# Fitting a nanobody to a PRC-barrel protein

A patch of beta strands and the loops around them forms the surface this nanobody comes to cover. It belongs to a PRC-barrel domain-containing protein from a Solirubrobacterales bacterium.

Target sequence: MAAARTTQRLYGATKPGVAEARSWIGSRVTDSFGSGLGRLEDVWVDAEKGEPSWLLLREGRFGNGRHRLAPFEGATAGGGQVWLPFERDKVRSSPEIGSNEILTQALGDRLRKHYGVS

Starting nanobody: QVQLQESGGGLVQTGGSLRLSCKASGRTDNEIPLAWSRQAPGKQREFVASILLTDDSTYYSGSVKGRFTVSRDNAKETVYLQMNDLKPEDSAVYYCAALVLENPGGQGRLILYWGRGTQVTVSS

In silico complex, binder last:
């Protein structure tokens, strides 16, 4: 029942909302081992829940171009950095995101399957 | 400095279970999250699971989801990895890691600390 389990908050901690998550924009993003993934360009929001759902990353040095989405769940921010609980190769093999692309149900399903998330 | 000590590894048969522990010492209150990774001989290290200490949110790699569970004790001193339905491909050295924000009142950096590892061997 892993997909149905809801994590309870225990010590007054609050998951970041949209405003806090968007304050991270411009931060360096790293994988689970500290390796660079690029910079956080935007935060996509689940329209039904109004919560952050995906982080839009710009890969590469000097903005050379590829955009990827990584799950918001599990990201940790501090000191101008964002850490993701994924390996670099997982992110680099995800679907590239075009400049006009929107989060369709099909794209969301591909991304959830790719990262193994619900 | 944060120091991490993994324990609980060993030899187990396919289909069996093990519970790994990671005890963190030298922690500050801003120490989050704790993560597990693993490395088999001749392979790159891969992410396994993590837990955010602020709200106990968990995250799992696809290869272990549904079989492994990460948790912690009430004092937040120890993080556990419960590994069920073990397969030979789960054989690896398992490492605990802590992501710590150093200098949280100034220009801090997220620093990743690693333990020494504990061996898990799953026999056919």
């Amino acid at each position: 029942m892993a997909a149905a389990r809801t994590t309870q908050r225990l010590y007054g901690a609050t998951k970041p909302g949209v405003a806090e998550a968007r304050s991270w924009i411009g931060s360096r993003v790293t994988d689970s081992f500290g390796s660079g993934l690029g910079r956080l360009e935007d935060v996509w929001v689940d329209a039904e829940k109004g919560e952050p759902s995906w982080l839009l990353l710009r890969e590469g040095r000097f903005g050379n171009g590829r955009h990827r989405l990584a799950p918001f769940e599990g990201a940790t921010a501090g000191g101008g950095q964002v850490w993701l609980p994924f390996e670099r190769d997982k992110v680099r093999s995800s679907p590239e995101i075009g400049s006009n692309e929107i989060l369709t149900q099909a794209l969301g399903d591909r991304l959830r399957k790719h990262y193994g998330v619900s | 400095q944060v120091q991490l000590q993994e324990s609980g590894g060993g030899l187990v048969q396919t289909g069996g279970s093990l519970r790994l522990s990671c005890k963190a010492s030298g922690r500050t209150d801003n120490e989050i999250p704790l993560a597990w990774s693993r490395q088999a001989p001749g392979k790159q290290r891969e992410f396994v699971a993590s837990i955010l200490l602020t709200d106990d949110s968990t995250y799992y790699s696809g290869s272990v989801k549904g079989r492994f569970t990460v948790s912690r004790d009430n004092a937040k001193e120890t993080v556990y990895l419960q590994m069920n339905d073990l397969k030979p491909e789960d054989s690896a050295v398992y490492y605990c890691a802590a992501l710590v924000l150093e200098n949280p009142g100034g220009q801090g950096r997220l620093i990743l600390y690693w333990g020494r590892g504990t061996q898990v061997t799953v026999s056919s």

All structures and binding effects here are predictions, not measurements, and may be mistaken. Numbering runs sequentially along each chain rather than following an antibody scheme.

Each variant mutates the binder's recognition loops (CDR1, CDR2 and CDR3) and is compared with the running best. At first that is the starting nanobody, which has no reliable placement on the target.

## p.Leu52Phe/p.Leu99Pro

Replacing leucines with phenylalanine in CDR2 and proline in CDR3 gives a poorer predicted binder. Neither it nor the start docks convincingly, so contacts cannot explain the difference.

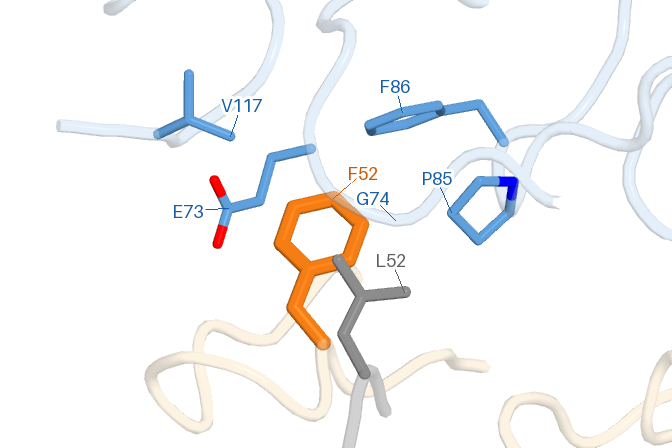
p.Leu52Phe near target Glu73, Gly74 and Pro85, with the old side chain gray, the new one orange and target residues blue. Each close-up shows one of several predicted models, with close polar atoms joined by dashes; some don't hold up in repeat predictions, and the text doesn't count them.

## p.Pro33Gln/p.Ser50Val/p.Thr54Asn

With glutamine in CDR1 and valine and asparagine in CDR2, the variant ranks worse. Losing proline may loosen CDR1, but the pose remains too uncertain to suggest a cause.

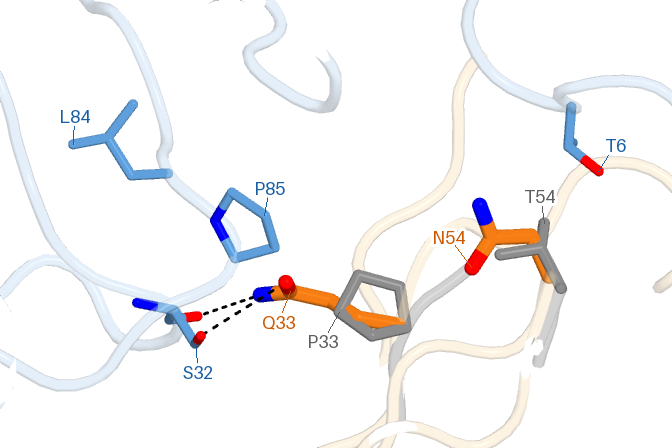
p.Thr54Asn and p.Pro33Gln with target Thr6, Ser32, Leu84 and Pro85.

## p.Tyr59Gln/p.Gly108Val

Predicted affinity decreases when CDR2 loses an aromatic ring and a CDR3 glycine becomes valine. Again there are no dependable contacts to interpret, and the start remains the running best.

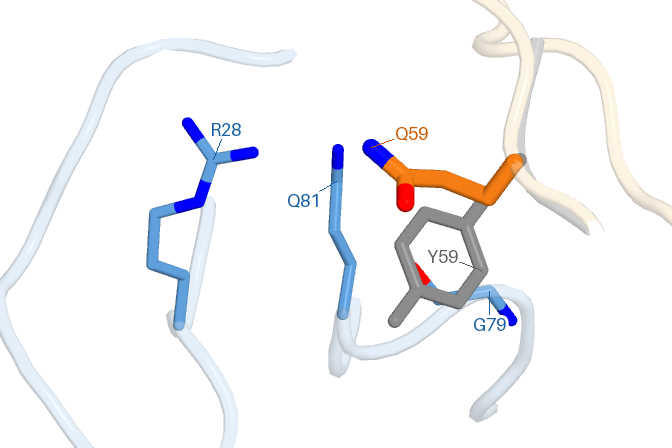
p.Tyr59Gln with target Arg28, Gly79 and Gln81.

## p.Leu34Phe/p.Leu99Val

Phenylalanine in CDR1 and valine in CDR3 make a better predicted binder, the new running best. A credible pose emerges, with binder Val99 against target Trp83 and Phe34 making no consistent contact. A compact hydrophobic side chain plausibly suits the tryptophan ring, although Phe34 could also help by shaping the binder.

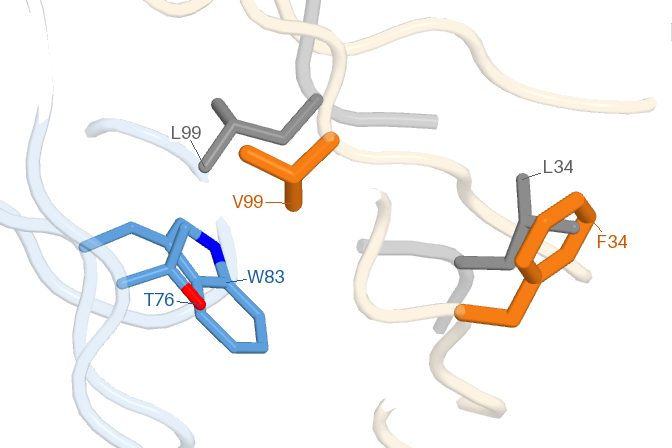
p.Leu99Val and p.Leu34Phe with target Thr76 and Trp83.

## p.Thr28Ala/p.Gly108Arg

This pair, alanine in CDR1 and arginine in CDR3, ranks far worse. Binder Thr28 had no stable contact, while Gly108 grazed target Gly78 and Gly79. The pose now becomes uncertain, perhaps because a long, charged side chain fits poorly beside those glycines.

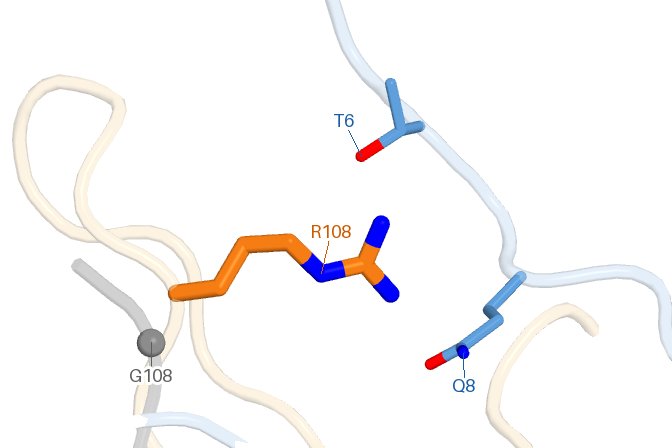
p.Gly108Arg overlaid on the earlier pose, with target Thr6 and Gln8.

## p.Asp55Leu/p.Leu110Gln

Predicted affinity decreases sharply with leucine in CDR2 and glutamine in CDR3. Binder Asp55 had no regular partner, but Leu110 lay against target Thr76, Ala77, Gly78 and Gln81, with a backbone hydrogen bond to Gln81. Polar glutamine probably replaces that packing poorly, and the variant has no clear placement.

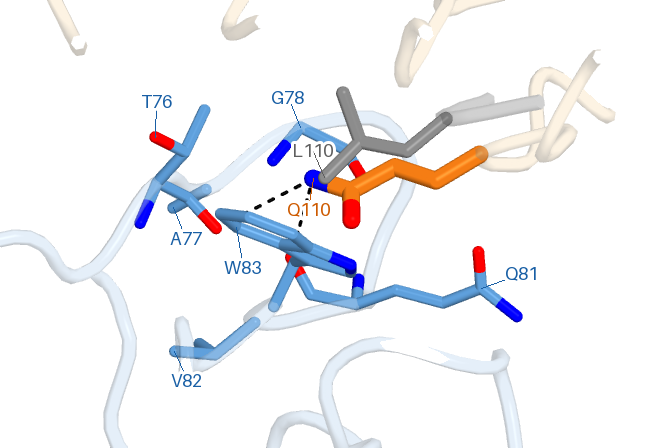
p.Leu110Gln with target Thr76, Ala77, Gly78 and Gln81.

## p.Ile32Tyr/p.Gly108Pro

The variant with tyrosine in CDR1 and proline in CDR3 ranks better, and both carry forward. Binder position 32 has no persistent contact before or after. Pro108 just brushes target Gly79, and binder Arg109 moves near the like-charged target Arg28. These contacts do not explain the gain, though proline may stiffen the loop usefully.

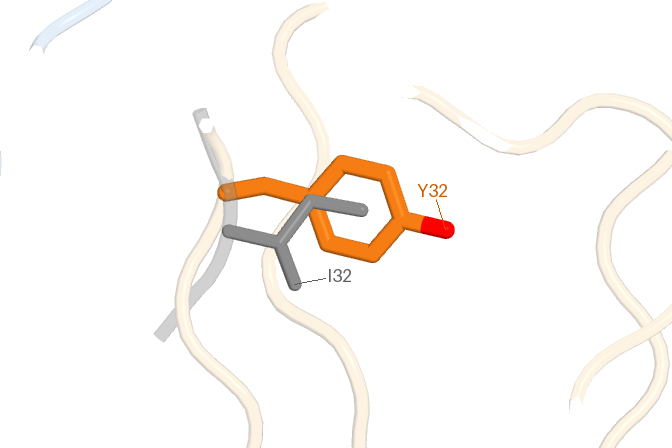
p.Ile32Tyr, with no target residue close enough to draw.

## p.Asp29Pro/p.Tyr59Phe/p.Leu101Ile

One mutation in each loop yields a much poorer predicted binder. Binder Asp29 had no lasting contact, whereas Tyr59 rested on target Glu73 and Gly74, and Leu101 on Gly78. The missing hydroxyl, altered branching or new proline could each explain why the pose is no longer reliable.

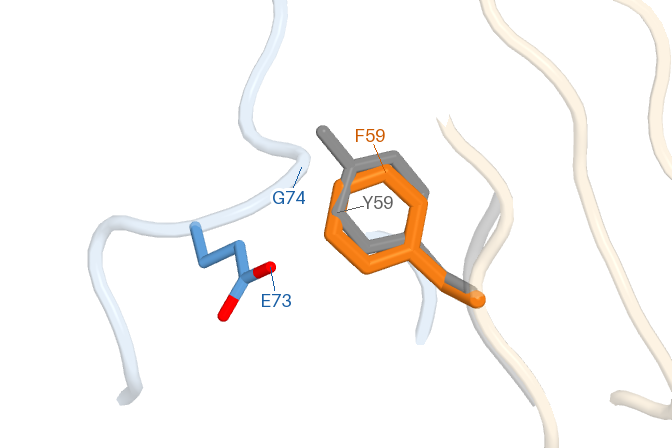
p.Tyr59Phe overlaid on the earlier pose, with target Glu73 and Gly74.

## p.Ser50Ile/p.Tyr59Leu/p.Leu101Met

Two aliphatic residues in CDR2 and methionine in CDR3 greatly decrease predicted affinity. Binder Ser50 had skimmed target Trp83 and Pro85, where isoleucine may be too bulky. Tyr59 and Leu101 are again replaced together and docking again becomes uncertain, suggesting that at least one matters.

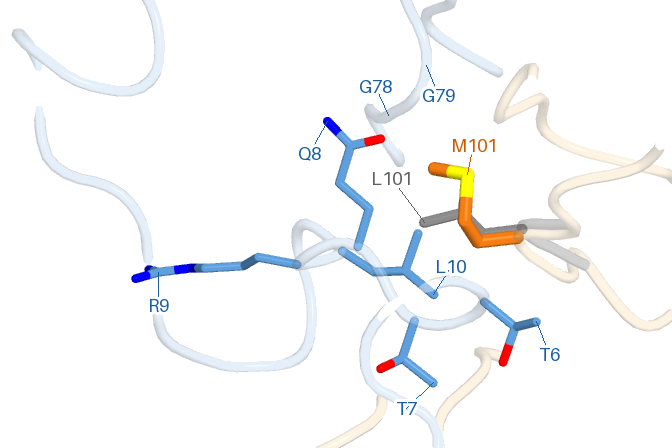
p.Leu101Met with target Thr6 through Leu10, Gly78 and Gly79.

## p.Leu101Ile/p.Leu112Phe

With two CDR3 leucines swapped for isoleucine and phenylalanine, the variant ranks far worse. Binder Leu101 had met target Gly78, and Leu112 target Phe33. Both stay hydrophobic, yet no trustworthy pose remains, so shape seems to count as well as greasiness.

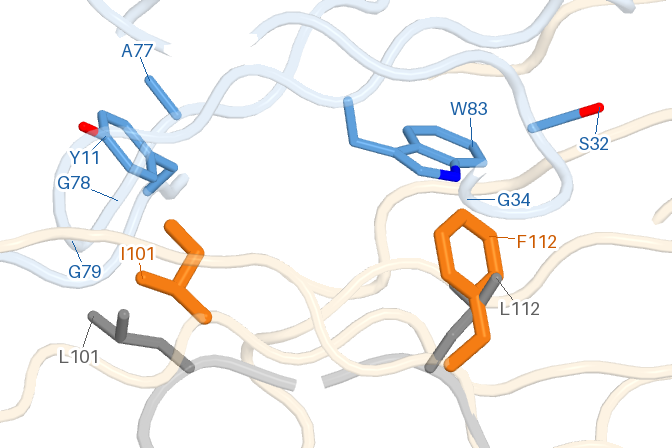
p.Leu112Phe and p.Leu101Ile overlaid on the earlier pose, with target Ser32, Gly34, Gly78 and Trp83.

## p.Ser50Gln/p.Tyr59Gly/p.Pro108Leu

Glutamine and glycine in CDR2, plus leucine in CDR3, make a far poorer predicted binder. Glycine removes the ring that covered target Glu73 and Gly74, glutamine adds bulk near Trp83, and leucine frees the binder backbone beside Gly79. Any of these might be what unsettles the pose.

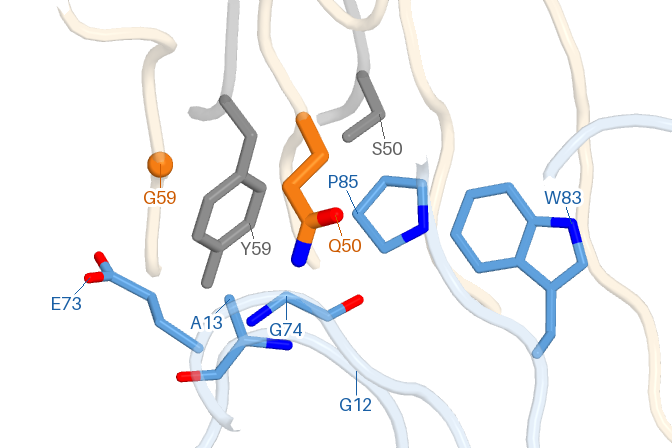
p.Ser50Gln and p.Tyr59Gly with target Glu73, Gly74, Trp83 and Pro85.

## p.Thr54Trp/p.Leu112Trp

Predicted affinity decreases steeply with tryptophans in CDR2 and CDR3. Binder Thr54 only grazed target Tyr11 through Ala13, while Trp54 lies against Thr14, Lys15 and Pro16. Position 112 leaves target Phe33 for Gly34 and Trp83. The binder shifts, its Tyr59 trading Glu73 and Gly74 for Phe86, and the new contacts apparently fail to repay those lost.

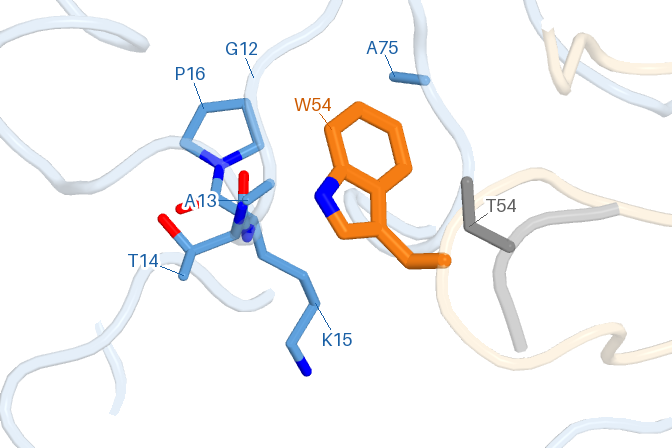
p.Thr54Trp with target Gly12 through Pro16 and Ala75.

## p.Glu31Met/p.Val99Phe/p.Leu110Gln

Methionine in CDR1 with phenylalanine and glutamine in CDR3 ranks much worse. Binder Glu31 had touched target Leu10, Val99 Trp83, and Leu110 the strands around Ala77. Crowding at 99 or polarity at 110 could explain why the variant cannot be placed reliably.

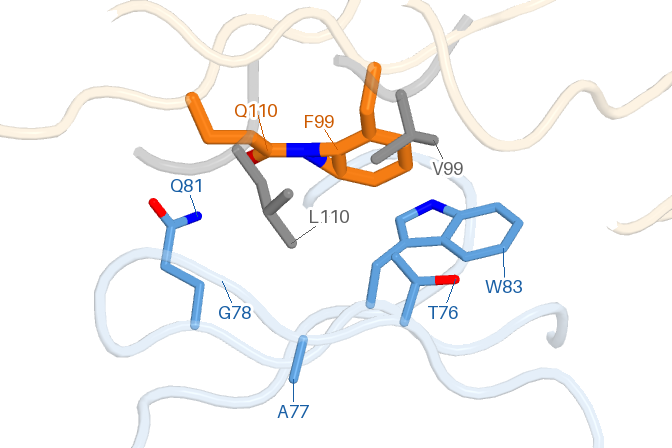
p.Leu110Gln and p.Val99Phe overlaid on the earlier pose, with target Ala77, Gln81 and Trp83.

## p.Pro33Gly/p.Thr54Tyr/p.Val99Lys

This variant, altered in all three loops, is a much poorer predicted binder. Binder Pro33 had pressed on target Thr76 and Trp83, Val99 also met Trp83, and Thr54 made only glancing contact. A charge beside the tryptophan or a floppier CDR1 may be costly, but no dependable pose survives to tell.

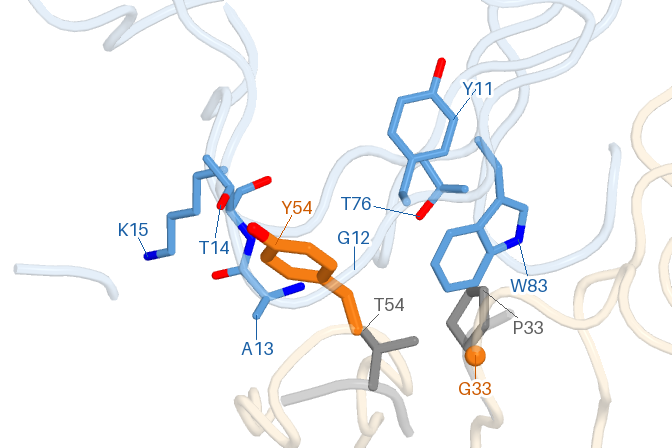
p.Thr54Tyr and p.Pro33Gly overlaid on the earlier pose, with target Tyr11 through Lys15, Thr76 and Trp83.

## p.Glu31Ile/p.Pro33Ala

Predicted affinity increases with isoleucine and alanine in CDR1, giving a new running best. Both positions actually touch less: binder 31 goes from packing against target Leu10 to brushing Arg9, and Ala33 only skims Trp83. Meanwhile binder Tyr59 gains target Phe86 and Val117, so the benefit may be indirect.

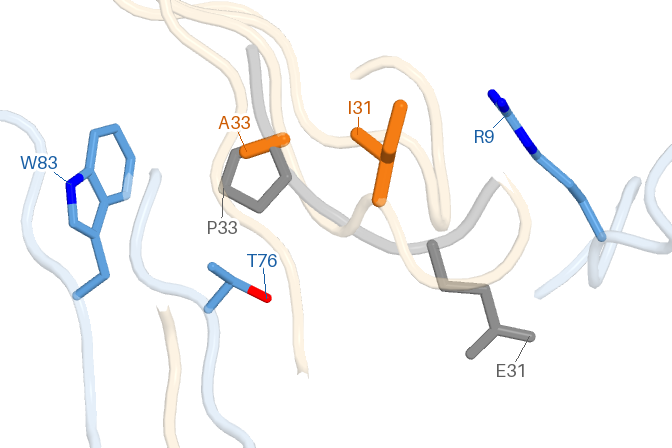
p.Glu31Ile and p.Pro33Ala with target Arg9, Thr76 and Trp83.

## p.Leu110Glu/p.Leu112Pro

With glutamate and proline in CDR3, the variant ranks far worse. The binder's leucines had covered target Ala77, Gly78, Gln81 and Phe33. Burying a charge is expensive and proline can distort a backbone, either of which could account for the now uncertain docking.

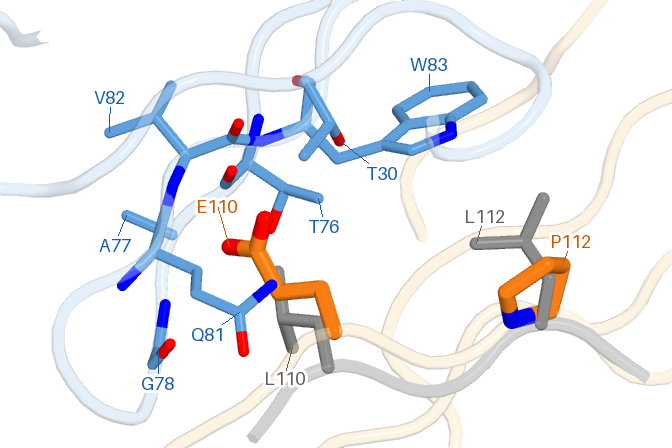
p.Leu110Glu and p.Leu112Pro overlaid on the earlier pose, with target Ala77, Gly78, Gln81 and Trp83.

## p.Thr54Tyr/p.Thr58Ala/p.Asn103Thr

Tyrosine and alanine in CDR2 with threonine in CDR3 give a better predicted binder, and all three are kept. Where binder Thr54 just reached target Ala13, Tyr54 spreads across Ala13 through Pro16. Position 58 loses a faint contact with Glu73, 103 still has no steady partner, and Tyr59 releases Val117.

The ring's wider coverage is the likeliest benefit, though it is not tested alone. Tyr54 and Trp54 both appeared in variants that ranked far worse, so accompanying mutations seem to matter.

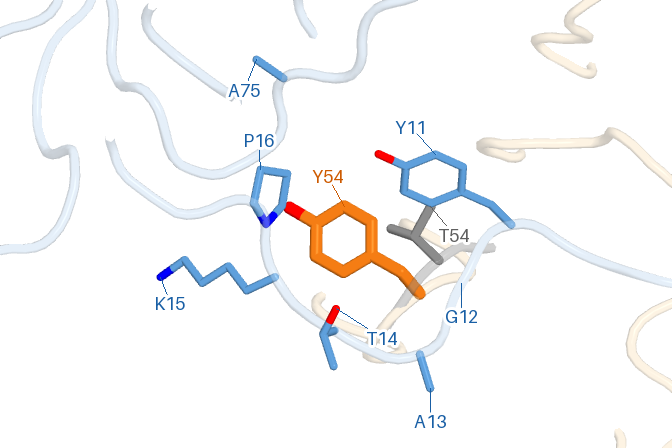
p.Thr54Tyr with target Tyr11 through Pro16 and Ala75.

## p.Leu53Trp/p.Asp56Gly/p.Ile111Pro

Predicted affinity decreases greatly with tryptophan and glycine in CDR2 and proline in CDR3. None of these positions consistently touches the target before or after, yet the pose moves. Direct contacts offer no explanation, though proline may disturb the binder's backbone between Leu110 and Leu112.

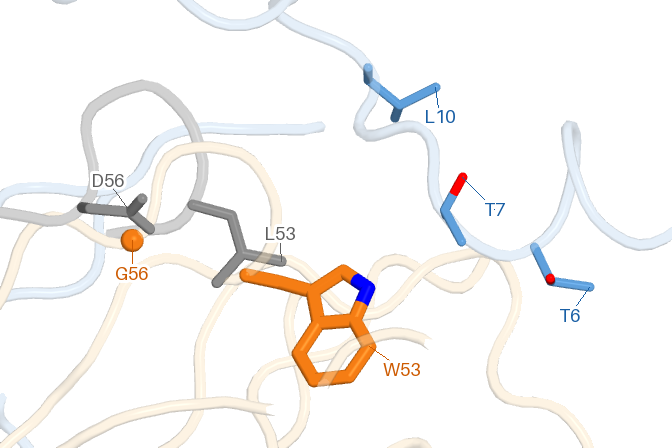
p.Leu53Trp and p.Asp56Gly with target Thr6, Thr7 and Leu10.

## The resulting design

The overall best carries p.Glu31Ile/p.Ile32Tyr/p.Pro33Ala/p.Leu34Phe/p.Thr54Tyr/p.Thr58Ala/p.Leu99Val/p.Asn103Thr/p.Gly108Pro. It ranks far better than the start, and its interface is modelled with confidence.

Final sequence: QVQLQESGGGLVQTGGSLRLSCKASGRTDNIYAFAWSRQAPGKQREFVASILLYDDSAYYSGSVKGRFTVSRDNAKETVYLQMNDLKPEDSAVYYCAAVVLETPGGQPRLILYWGRGTQVTVSS

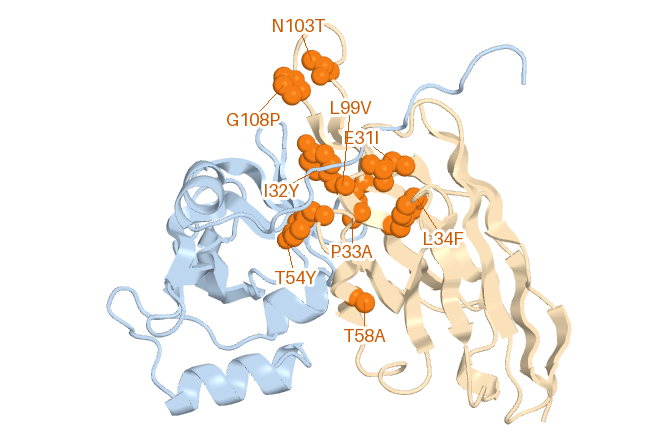
The final complex, with the target pale blue, the binder pale orange and mutated side chains as orange spheres.

## What this target wants

The predictions favor aliphatic side chains in the binder's CDR3: Val99 on target Trp83, Leu101 on Gly78, Leu112 on Phe33, and Leu110 across Ala77, Gly78 and Gln81, with its backbone hydrogen bond. Binder Tyr32 and Pro108 extend that coverage at Ala77 and Gly79. The unmutated framework contributes too, with Ser37, Arg45 and Trp114 around target Phe33, and Phe47 against Ser32, Pro85 and Glu87.

In CDR2, they favor tyrosines against the target's loops: Tyr54 along Ala13 through Pro16, and Tyr59 on Glu73 and Gly74, hydrogen bonding to the Gly74 backbone.

They disfavor variants with polarity or charge at binder 110, bulk or charge at 99, aromatics at 112, proline at 111 or 112, or replacements for Tyr59 and Leu101. Because every variant combines mutations, these preferences are inferred from patterns rather than isolated effects.